Mutating an antibody Fv against acylphosphatase

The target was acylphosphatase from Actinomycetes: MSTQVRALIWVEGTVQGVGYRWWVTQHAERLGLVGHARNLSDGRVEIEAQGGSEAVQELIDMVTERRPRARRPGYTTGFLVEHHPPRPRAAGFHPW

The starting Fv, numbered sequentially along each chain, was: VH: QVQLVQSGAEVKKPGSSVKVSCKASGGSIGEVAISWVRQAPGQGLEWMGSIIVLADYENYAQKFQGRVTITADESTSTAYMELSSLRSEDTAVYYCARDKNGGFPHWGQGTLVTVSS VL: DIQMTQSPSSVSASVGDRVTITCRASQGVYNDLNWYQQKPGKAPKLLIYAASNLQSGVPSRFSGSGSGTDFTLTISSLQPEDFATYYCQQDYKDNTFGQGTKVEIK

The predicted pose of the binder on its target:
Amino acid sequence: MSTQVRALIWVEGTVQGVGYRWWVTQHAERLGLVGHARNLSDGRVEIEAQGGSEAVQELIDMVTERRPRARRPGYTTGFLVEHHPPRPRAAGFHPW
Amino acid sequence: QVQLVQSGAEVKKPGSSVKVSCKASGGSIGEVAISWVRQAPGQGLEWMGSIIVLADYENYAQKFQGRVTITADESTSTAYMELSSLRSEDTAVYYCARDKNGGFPHWGQGTLVTVSS
Amino acid sequence: DIQMTQSPSSVSASVGDRVTITCRASQGVYNDLNWYQQKPGKAPKLLIYAASNLQSGVPSRFSGSGSGTDFTLTISSLQPEDFATYYCQQDYKDNTFGQGTKVEIK
Repeated sequence: MSTQVRALIWVEGTVQGVGYRWWVTQHAERLGLVGHARNLSDGRVEIEAQGGSEAVQELIDMVTERRPRARRPGYTTGFLVEHHPPRPRAAGFHPW
Repeated sequence: QVQLVQSGAEVKKPGSSVKVSCKASGGSIGEVAISWVRQAPGQGLEWMGSIIVLADYENYAQKFQGRVTITADESTSTAYMELSSLRSEDTAVYYCARDKNGGFPHWGQGTLVTVSS
Repeated sequence: DIQMTQSPSSVSASVGDRVTITCRASQGVYNDLNWYQQKPGKAPKLLIYAASNLQSGVPSRFSGSGSGTDFTLTISSLQPEDFATYYCQQDYKDNTFGQGTKVEIK
């Protein structure tokens, strides 16, 4: 049983209007993660991912790979990852 | 002050191919999406595909998969769309469009491609 | 593919009227919905992006609303230069345009 962890990730680049939130959501749901992916007014995408430590790390790796194995929409130029305590009663993954 | 200038109108025979160019000025094309959208006479807009050069990422509409190839040359700031096995239904105005943060705020002037025997 | 259905297909209205155009997605696209205006012989012009954000240089009489599957473009007081065809377009997954709505001045 994996330890529950929570990460916040902010992604810079050409990441809005290119299918990026759709792609993140597909993989977060596949990994059983809860959280959100949100377009910010400054052009970034904010991702919150909570779940087992291995699943969260896998999403972080997919988002932060310079040359992703999966066909990742968009073009990333930077990111920031912060780790936070898990939120109680979190449910679902929301592209909002 | 981004401008997209497309190559001129073409008349093609069925079964041939066409390659339309789209030259950008006033900005880099490497990290943005360049999309191709067509419009048949009296019809609506139809997205064909997109490229993001620096991401080595191409995405094609299912309808055109296998017939369309979208490329770009960052050194000349020029994108290209090639459509093969042309038929009369491919008669349309072909637009390129540029986007970075969603939507298409910049469009080329359009290129009329007429397919006739 | 996500299908986008606009209605009505055309509308005839007088200068000063409030005009409303709707767009329905076959599956949720959240707020990844854009609106364009196109006049004959011209490239489309972006009016609204991300469902409700007014593009720079677009008059404030244009507004967008909605999320998920149902979206609306509103022209609060129709002007003579608003005679055009209007398209919605989702960019959540790929790109899909609605079939267009022609606005005719009565």

Every structure and change in binding was predicted, not measured.

The first mutant, light K93D, reversed the charge of a CDR-L3 lysine that lay against target Trp22. Our model estimated that it greatly diminished binding, so the starting design remained the reference, the best design so far. The complex could not be placed reliably, but aspartate probably lacked the reach and positive charge that suit lysine to an aromatic ring.

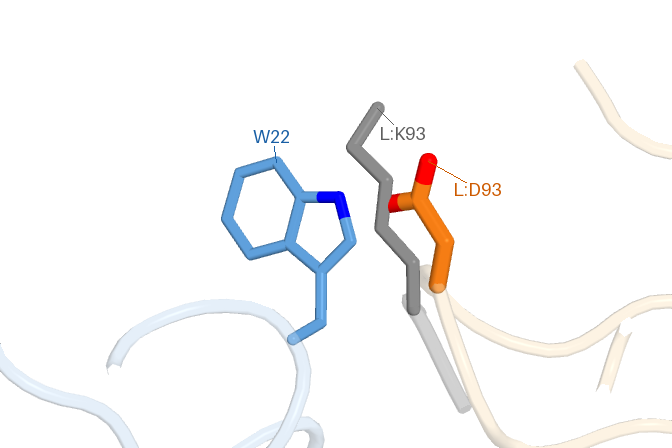
Light K93D is shown by target Trp22, with the old side chain gray, the new one orange and the target blue. Only one of the repeated predictions is pictured each time, with dashes for its possible hydrogen bonds; the discussion ignores those that don't recur across predictions.

Heavy A55I/light Y92F changed an alanine touching target Tyr75 and a tyrosine touching target Arg21, Trp22 and Pro95. The model output was improved binding, and this mutant became the reference. Heavy Ile55 now also reached target Pro68 and Gly74, while light Phe92 kept target Trp22 and Pro95 but left Arg21. Broader hydrophobic packing may have helped, though neither mutation was tested alone.

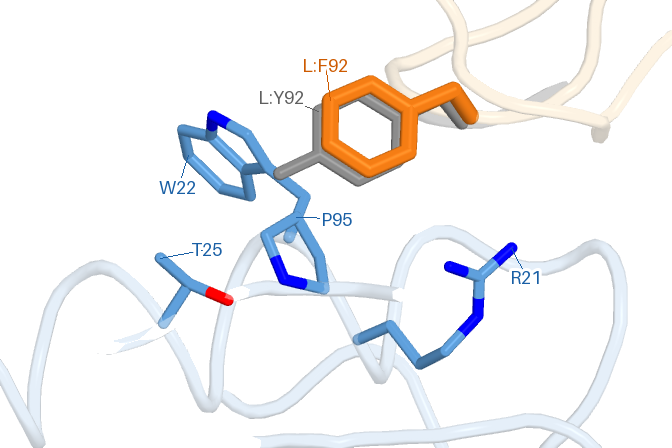
Light Y92F is shown with target Arg21, Trp22, Thr25 and Pro95.

Heavy E31G removed a CDR-H1 side chain that rested on target Tyr75. The mutant was predicted to perform on par with the reference and was not kept. The packing disappeared but a backbone hydrogen bond to target Thr14 survived, suggesting that the side chain contributed little.

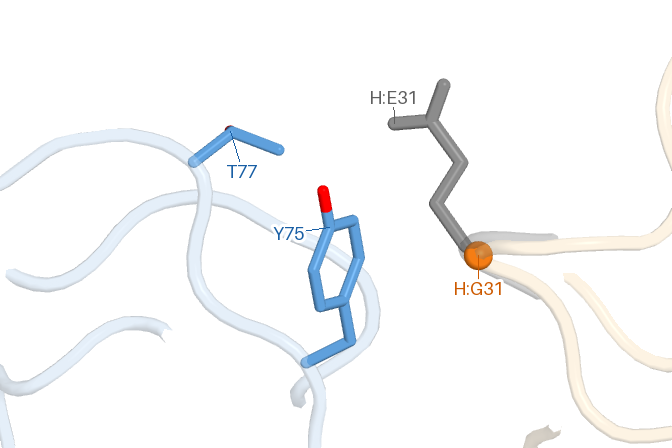
Heavy E31G is shown with target Tyr75 and Thr77.

Heavy Y57L/light K93V replaced the CDR-H2 tyrosine lying across target Arg71, Arg72 and Pro73, and the lysine on target Trp22. Predicted affinity stood far below that of the reference. No trustworthy arrangement emerged, so lost packing by the shorter side chains was only a plausible guess.

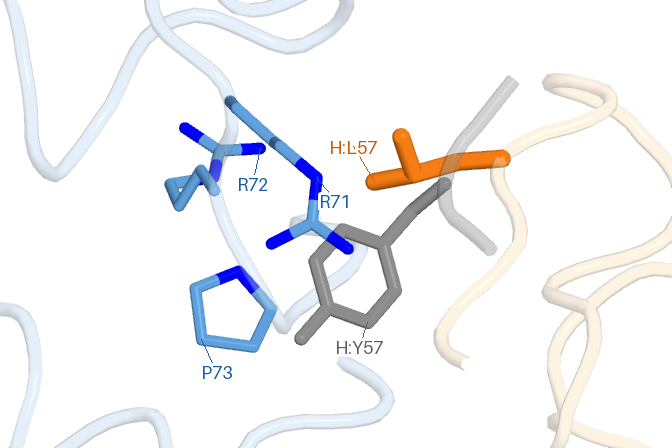
Heavy Y57L is overlaid on the earlier design's pose, beside target Arg71, Arg72 and Pro73.

Heavy D99N neutralized a CDR-H3 aspartate that grazed target Thr14, Gln16, Gly17 and Val18. The computed outcome was a gain in binding, and the mutation was carried forward. Asparagine made the same faint contacts, so these did not explain the gain. A neutral amide may have been cheaper to shield from water than a carboxylate.

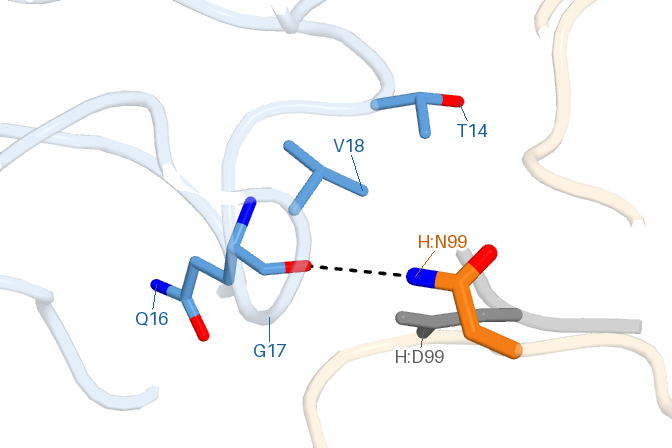
Heavy D99N is shown with target Thr14, Gln16, Gly17 and Val18.

Heavy V32L/light Y30W enlarged a valine just within reach of target Thr14 and a tyrosine on target Pro95. Our model estimated that the pair sharply diminished binding. Both new residues kept those contacts, but CDR-H2 shifted: heavy Ile52 and Tyr57 gained contacts, while heavy Asp56 lost the reference's salt bridge to target Arg67. The added bulk may have disturbed the overall fit.

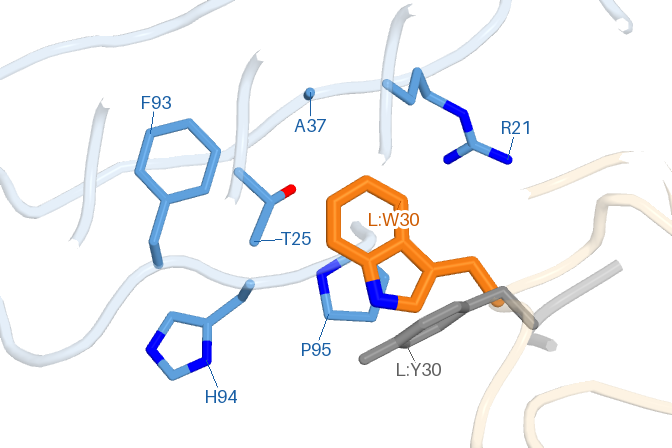
Light Y30W is shown among target residues including Arg21, Thr25 and Pro95.

Heavy I55V/light K93W shortened the isoleucine on target Pro68, Gly74 and Tyr75 and replaced the lysine on target Trp22. The model reported heavily impaired binding. Both positions kept their partners and heavy Ile52 gained packing, but the heavy Asp56 salt bridge broke and heavy Tyr57 left target Arg71. Either mutation could have unsettled the loop.

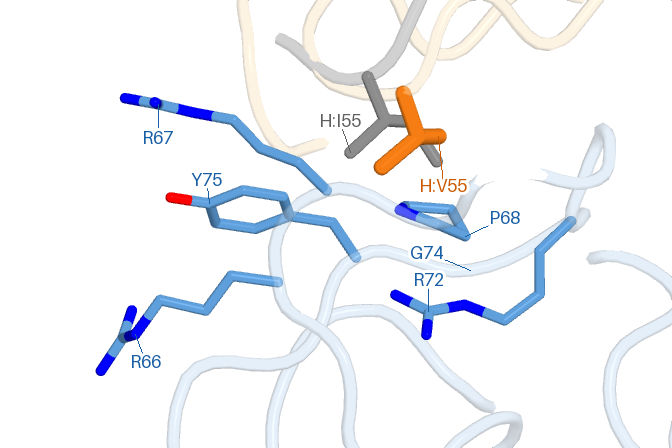
Heavy I55V is shown among target residues including Pro68, Gly74 and Tyr75.

Heavy G102S added a small polar side chain where glycine skimmed target Gln16 and Gly17. In the prediction, this mutant performed better than the reference and replaced it. Serine also brushed target Asn39, and heavy Asn99 gained a hydrogen bond to the backbone of target Gly17, although light Asn31 lost its bond to target Arg21. Serine may have steadied CDR-H3 in a useful shape.

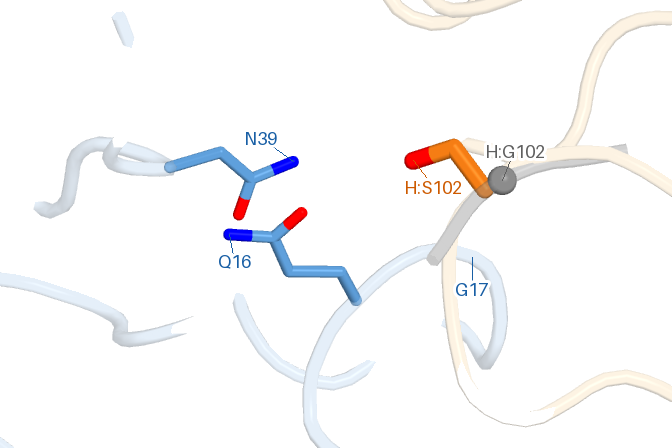
Heavy G102S is shown with target Gln16, Gly17 and Asn39.

Heavy E31V/light F92I altered the glutamate on target Thr14 and Tyr75 and the phenylalanine on target Trp22 and Pro95. Modelled affinity fell far below that of the reference. Heavy Val31 kept its contacts, but light Ile92 missed target Pro95, and heavy Asn99 and light Asp91 lost their hold on target Gly17. Since heavy position 31 had tolerated glycine, the missing ring was the likelier cause, though unproven.

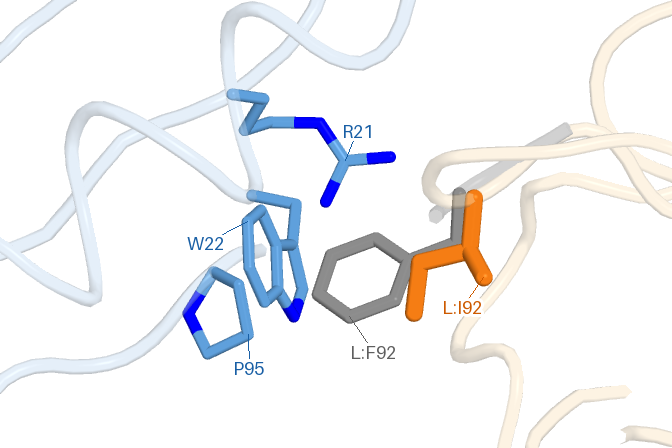
Light F92I is shown with target Arg21, Trp22 and Pro95.

Heavy S102K put a long, charged side chain where serine lightly met target Gln16, Gly17 and Asn39. Relative to the reference, the predicted outcome was a loss. Lysine found no lasting partner, although heavy Asn101 gained hydrogen bonds to the backbone of target Gly13, Val15 and Gln16. Accommodating lysine probably cost more than those bonds returned.

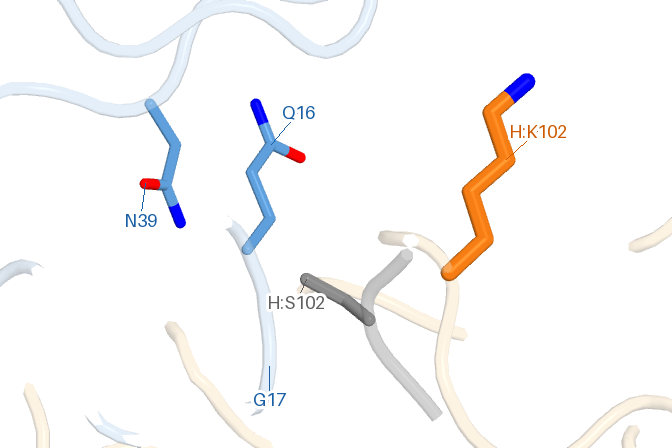
Heavy S102K is shown with target Gln16, Gly17 and Asn39.

Heavy K100E/S102L changed a lysine loosely bordering target Gly13 through Gln16, along with the same serine. Our model estimated that the pair greatly diminished binding. Heavy Leu102 leaned on target Gln16, while heavy Glu100 made no stable contact. The charge reversal, a greasy group in polar surroundings, or both may have been responsible.

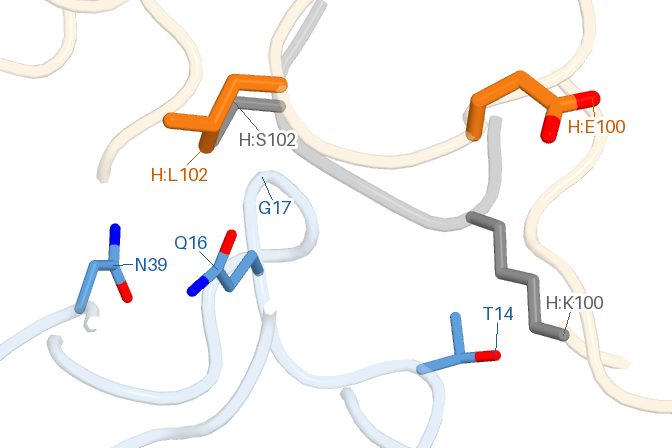
Heavy K100E/S102L is shown with target Thr14, Gln16, Gly17 and Asn39.

Heavy Y57I/S102F again replaced that serine, along with the tyrosine on target Arg71, Arg72 and Pro73. The model output was severely impaired binding. Heavy Phe102 pressed against target Gln16, Asn39 and Ser41, but heavy Ile57 scarcely reached the arginines. Heavy Ile55 traded target Pro68 and Gly74 for Arg67, and the heavy Asp56 salt bridge broke. The new packing apparently could not offset a loosened CDR-H2.

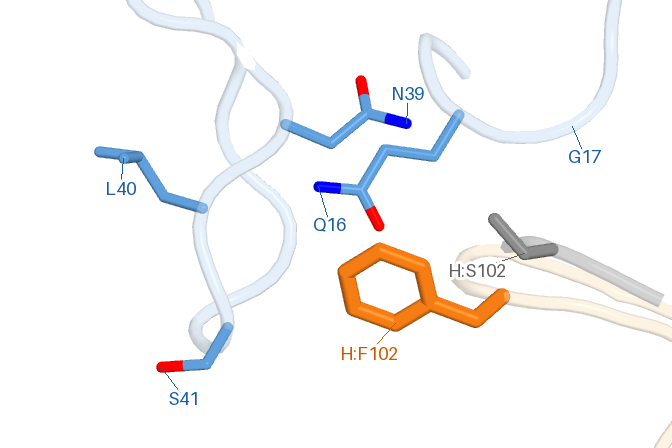
Heavy S102F is shown among target residues including Gln16, Asn39 and Ser41.

Heavy I55M/D56G changed the isoleucine on target Pro68, Gly74 and Tyr75 and the aspartate paired with target Arg67. The mutant was predicted to perform far worse than the reference. Methionine added target Arg72 to the isoleucine's contacts, but glycine could form no salt bridge, and heavy Leu54 lost its backbone hydrogen bond to target Arg67. Releasing that arginine likely mattered, though methionine may have contributed.

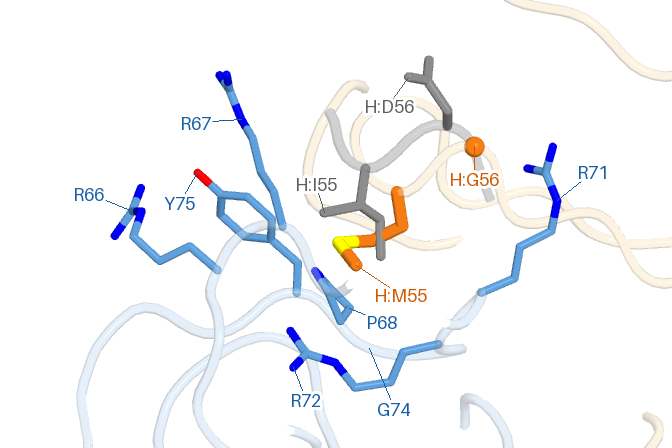
Heavy I55M/D56G is shown among target residues including Arg67, Pro68, Arg72 and Tyr75.

Heavy Y57W enlarged the aromatic ring lying across target Arg71, Arg72 and Pro73. Computed affinity stood below that of the reference. Tryptophan touched the same three residues, so the contacts did not explain the drop. Its bulkier ring may have fitted the target loop less neatly.

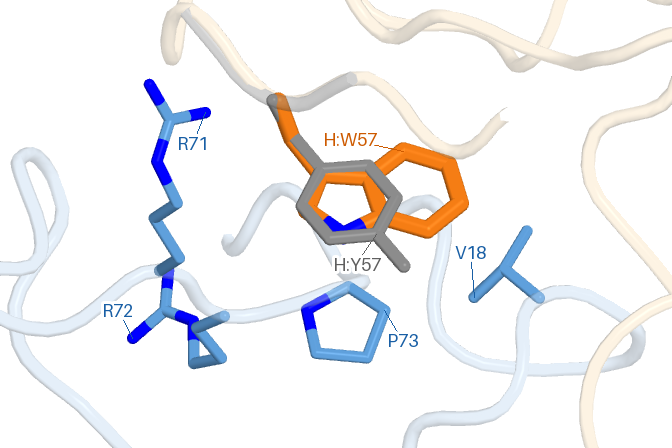
Heavy Y57W is shown with target Val18, Arg71, Arg72 and Pro73.

Heavy L54I swapped the leucine contacting target Arg67 and Tyr75 for its isomer. The predicted outcome was a wash, and the reference stayed. Isoleucine kept the packing on target Tyr75 without the backbone hydrogen bond to Arg67, suggesting that this bond was dispensable.

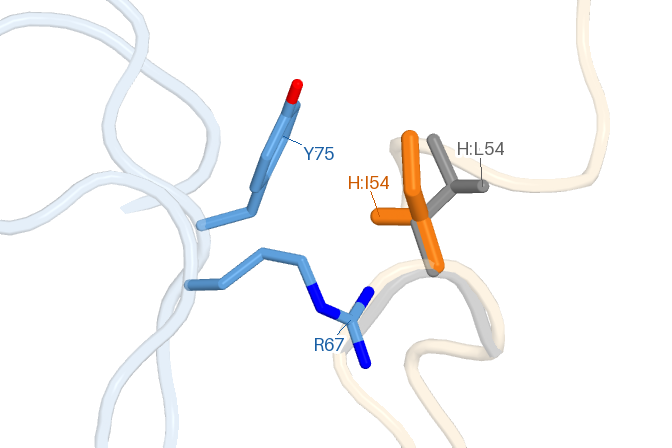
Heavy L54I is shown with target Arg67 and Tyr75.

Heavy Y57R put a positive charge in place of the tyrosine on target Arg71, Arg72 and Pro73. Our model estimated that it sharply diminished binding. The new arginine hydrogen-bonded to the backbone of target Arg72 but lay against the like-charged Arg71, and heavy Glu31, Leu54 and Ile55 each lost a contact. Repulsion and the missing ring probably outweighed both the new bond and the light chain's regained contacts with target Arg21.

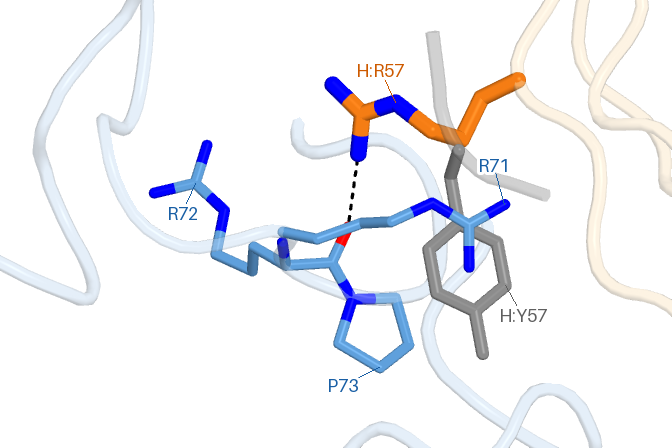
Heavy Y57R is shown with target Arg71, Arg72 and Pro73.

Heavy I55L/light Y30R changed the isoleucine on target Pro68, Gly74 and Tyr75 and the tyrosine on target Pro95. The model output was greatly impaired binding. Both positions kept their partners, and light Arg30 also reached target Trp96, but the heavy Asp56 salt bridge and the heavy Asn99 hydrogen bond disappeared. Either mutation may have shifted the Fv enough to break these polar links.

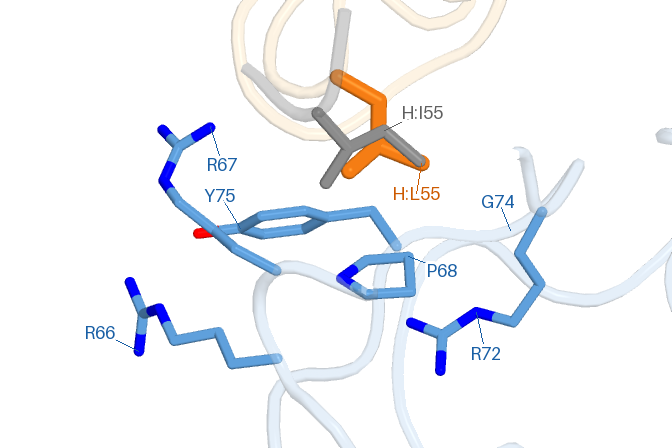
Heavy I55L is shown among target residues including Arg67, Pro68, Gly74 and Tyr75.

Heavy K100R exchanged one positive side chain for another where lysine skirted target Gly13 through Gln16. The mutant was predicted to perform on par with the reference and was not kept. Arginine settled against target Thr14, a contact that apparently added little.

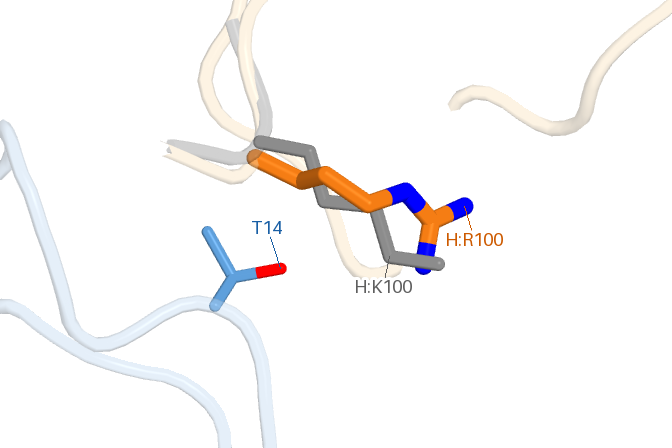
Heavy K100R is shown with target Thr14.

The best design overall carried heavy A55I/D99N/G102S and light Y92F. It was predicted to bind far better than the starting Fv, and its interface was modelled with confidence. Its sequence was: VH: QVQLVQSGAEVKKPGSSVKVSCKASGGSIGEVAISWVRQAPGQGLEWMGSIIVLIDYENYAQKFQGRVTITADESTSTAYMELSSLRSEDTAVYYCARNKNSGFPHWGQGTLVTVSS VL: DIQMTQSPSSVSASVGDRVTITCRASQGVYNDLNWYQQKPGKAPKLLIYAASNLQSGVPSRFSGSGSGTDFTLTISSLQPEDFATYYCQQDFKDNTFGQGTKVEIK

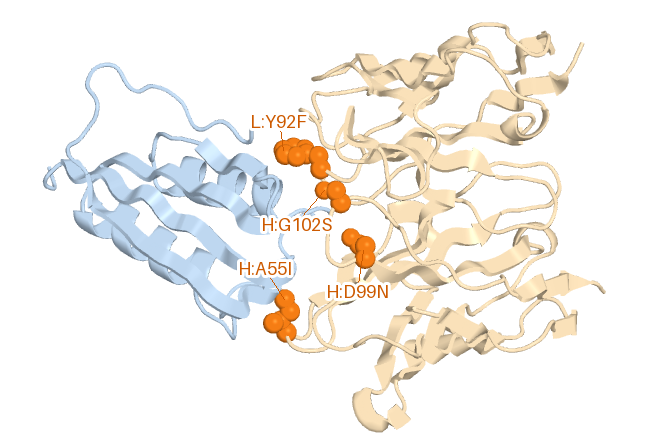
The final complex is shown with the target pale blue, the Fv pale orange and the side chains that differ from the start as orange spheres.

On the heavy chain, the predictions favored a CDR-H2 matched to the target's arginine-rich loop, with hydrophobic Ile55 on target Pro68, Gly74 and Tyr75, acidic Asp56 paired with target Arg67, and aromatic Tyr57 across target Arg71 through Pro73. In CDR-H3 they favored modest, uncharged polar residues, heavy Asn99 and Ser102, beside target Gln16 and Gly17. On the light chain they favored an aromatic Phe92 spanning target Trp22 and Pro95 and a long, positive Lys93 on Trp22. Light Tyr30 on target Pro95 and the untested salt bridge from light Asp32 to target Arg21 completed that patch.

Heavy position 31 tolerated glycine, and heavy positions 54 and 100 tolerated conservative swaps. The predictions argued against an acid at light position 93, a positive charge at heavy position 57 or 102, and a larger ring at heavy position 57. Less certainly, because the evidence came from paired mutations, they also disfavored replacing heavy Ile55, heavy Asp56 or light Tyr30, adding hydrophobic bulk at heavy position 102, and exchanging the ring of heavy Tyr57 or light Phe92 for an aliphatic side chain.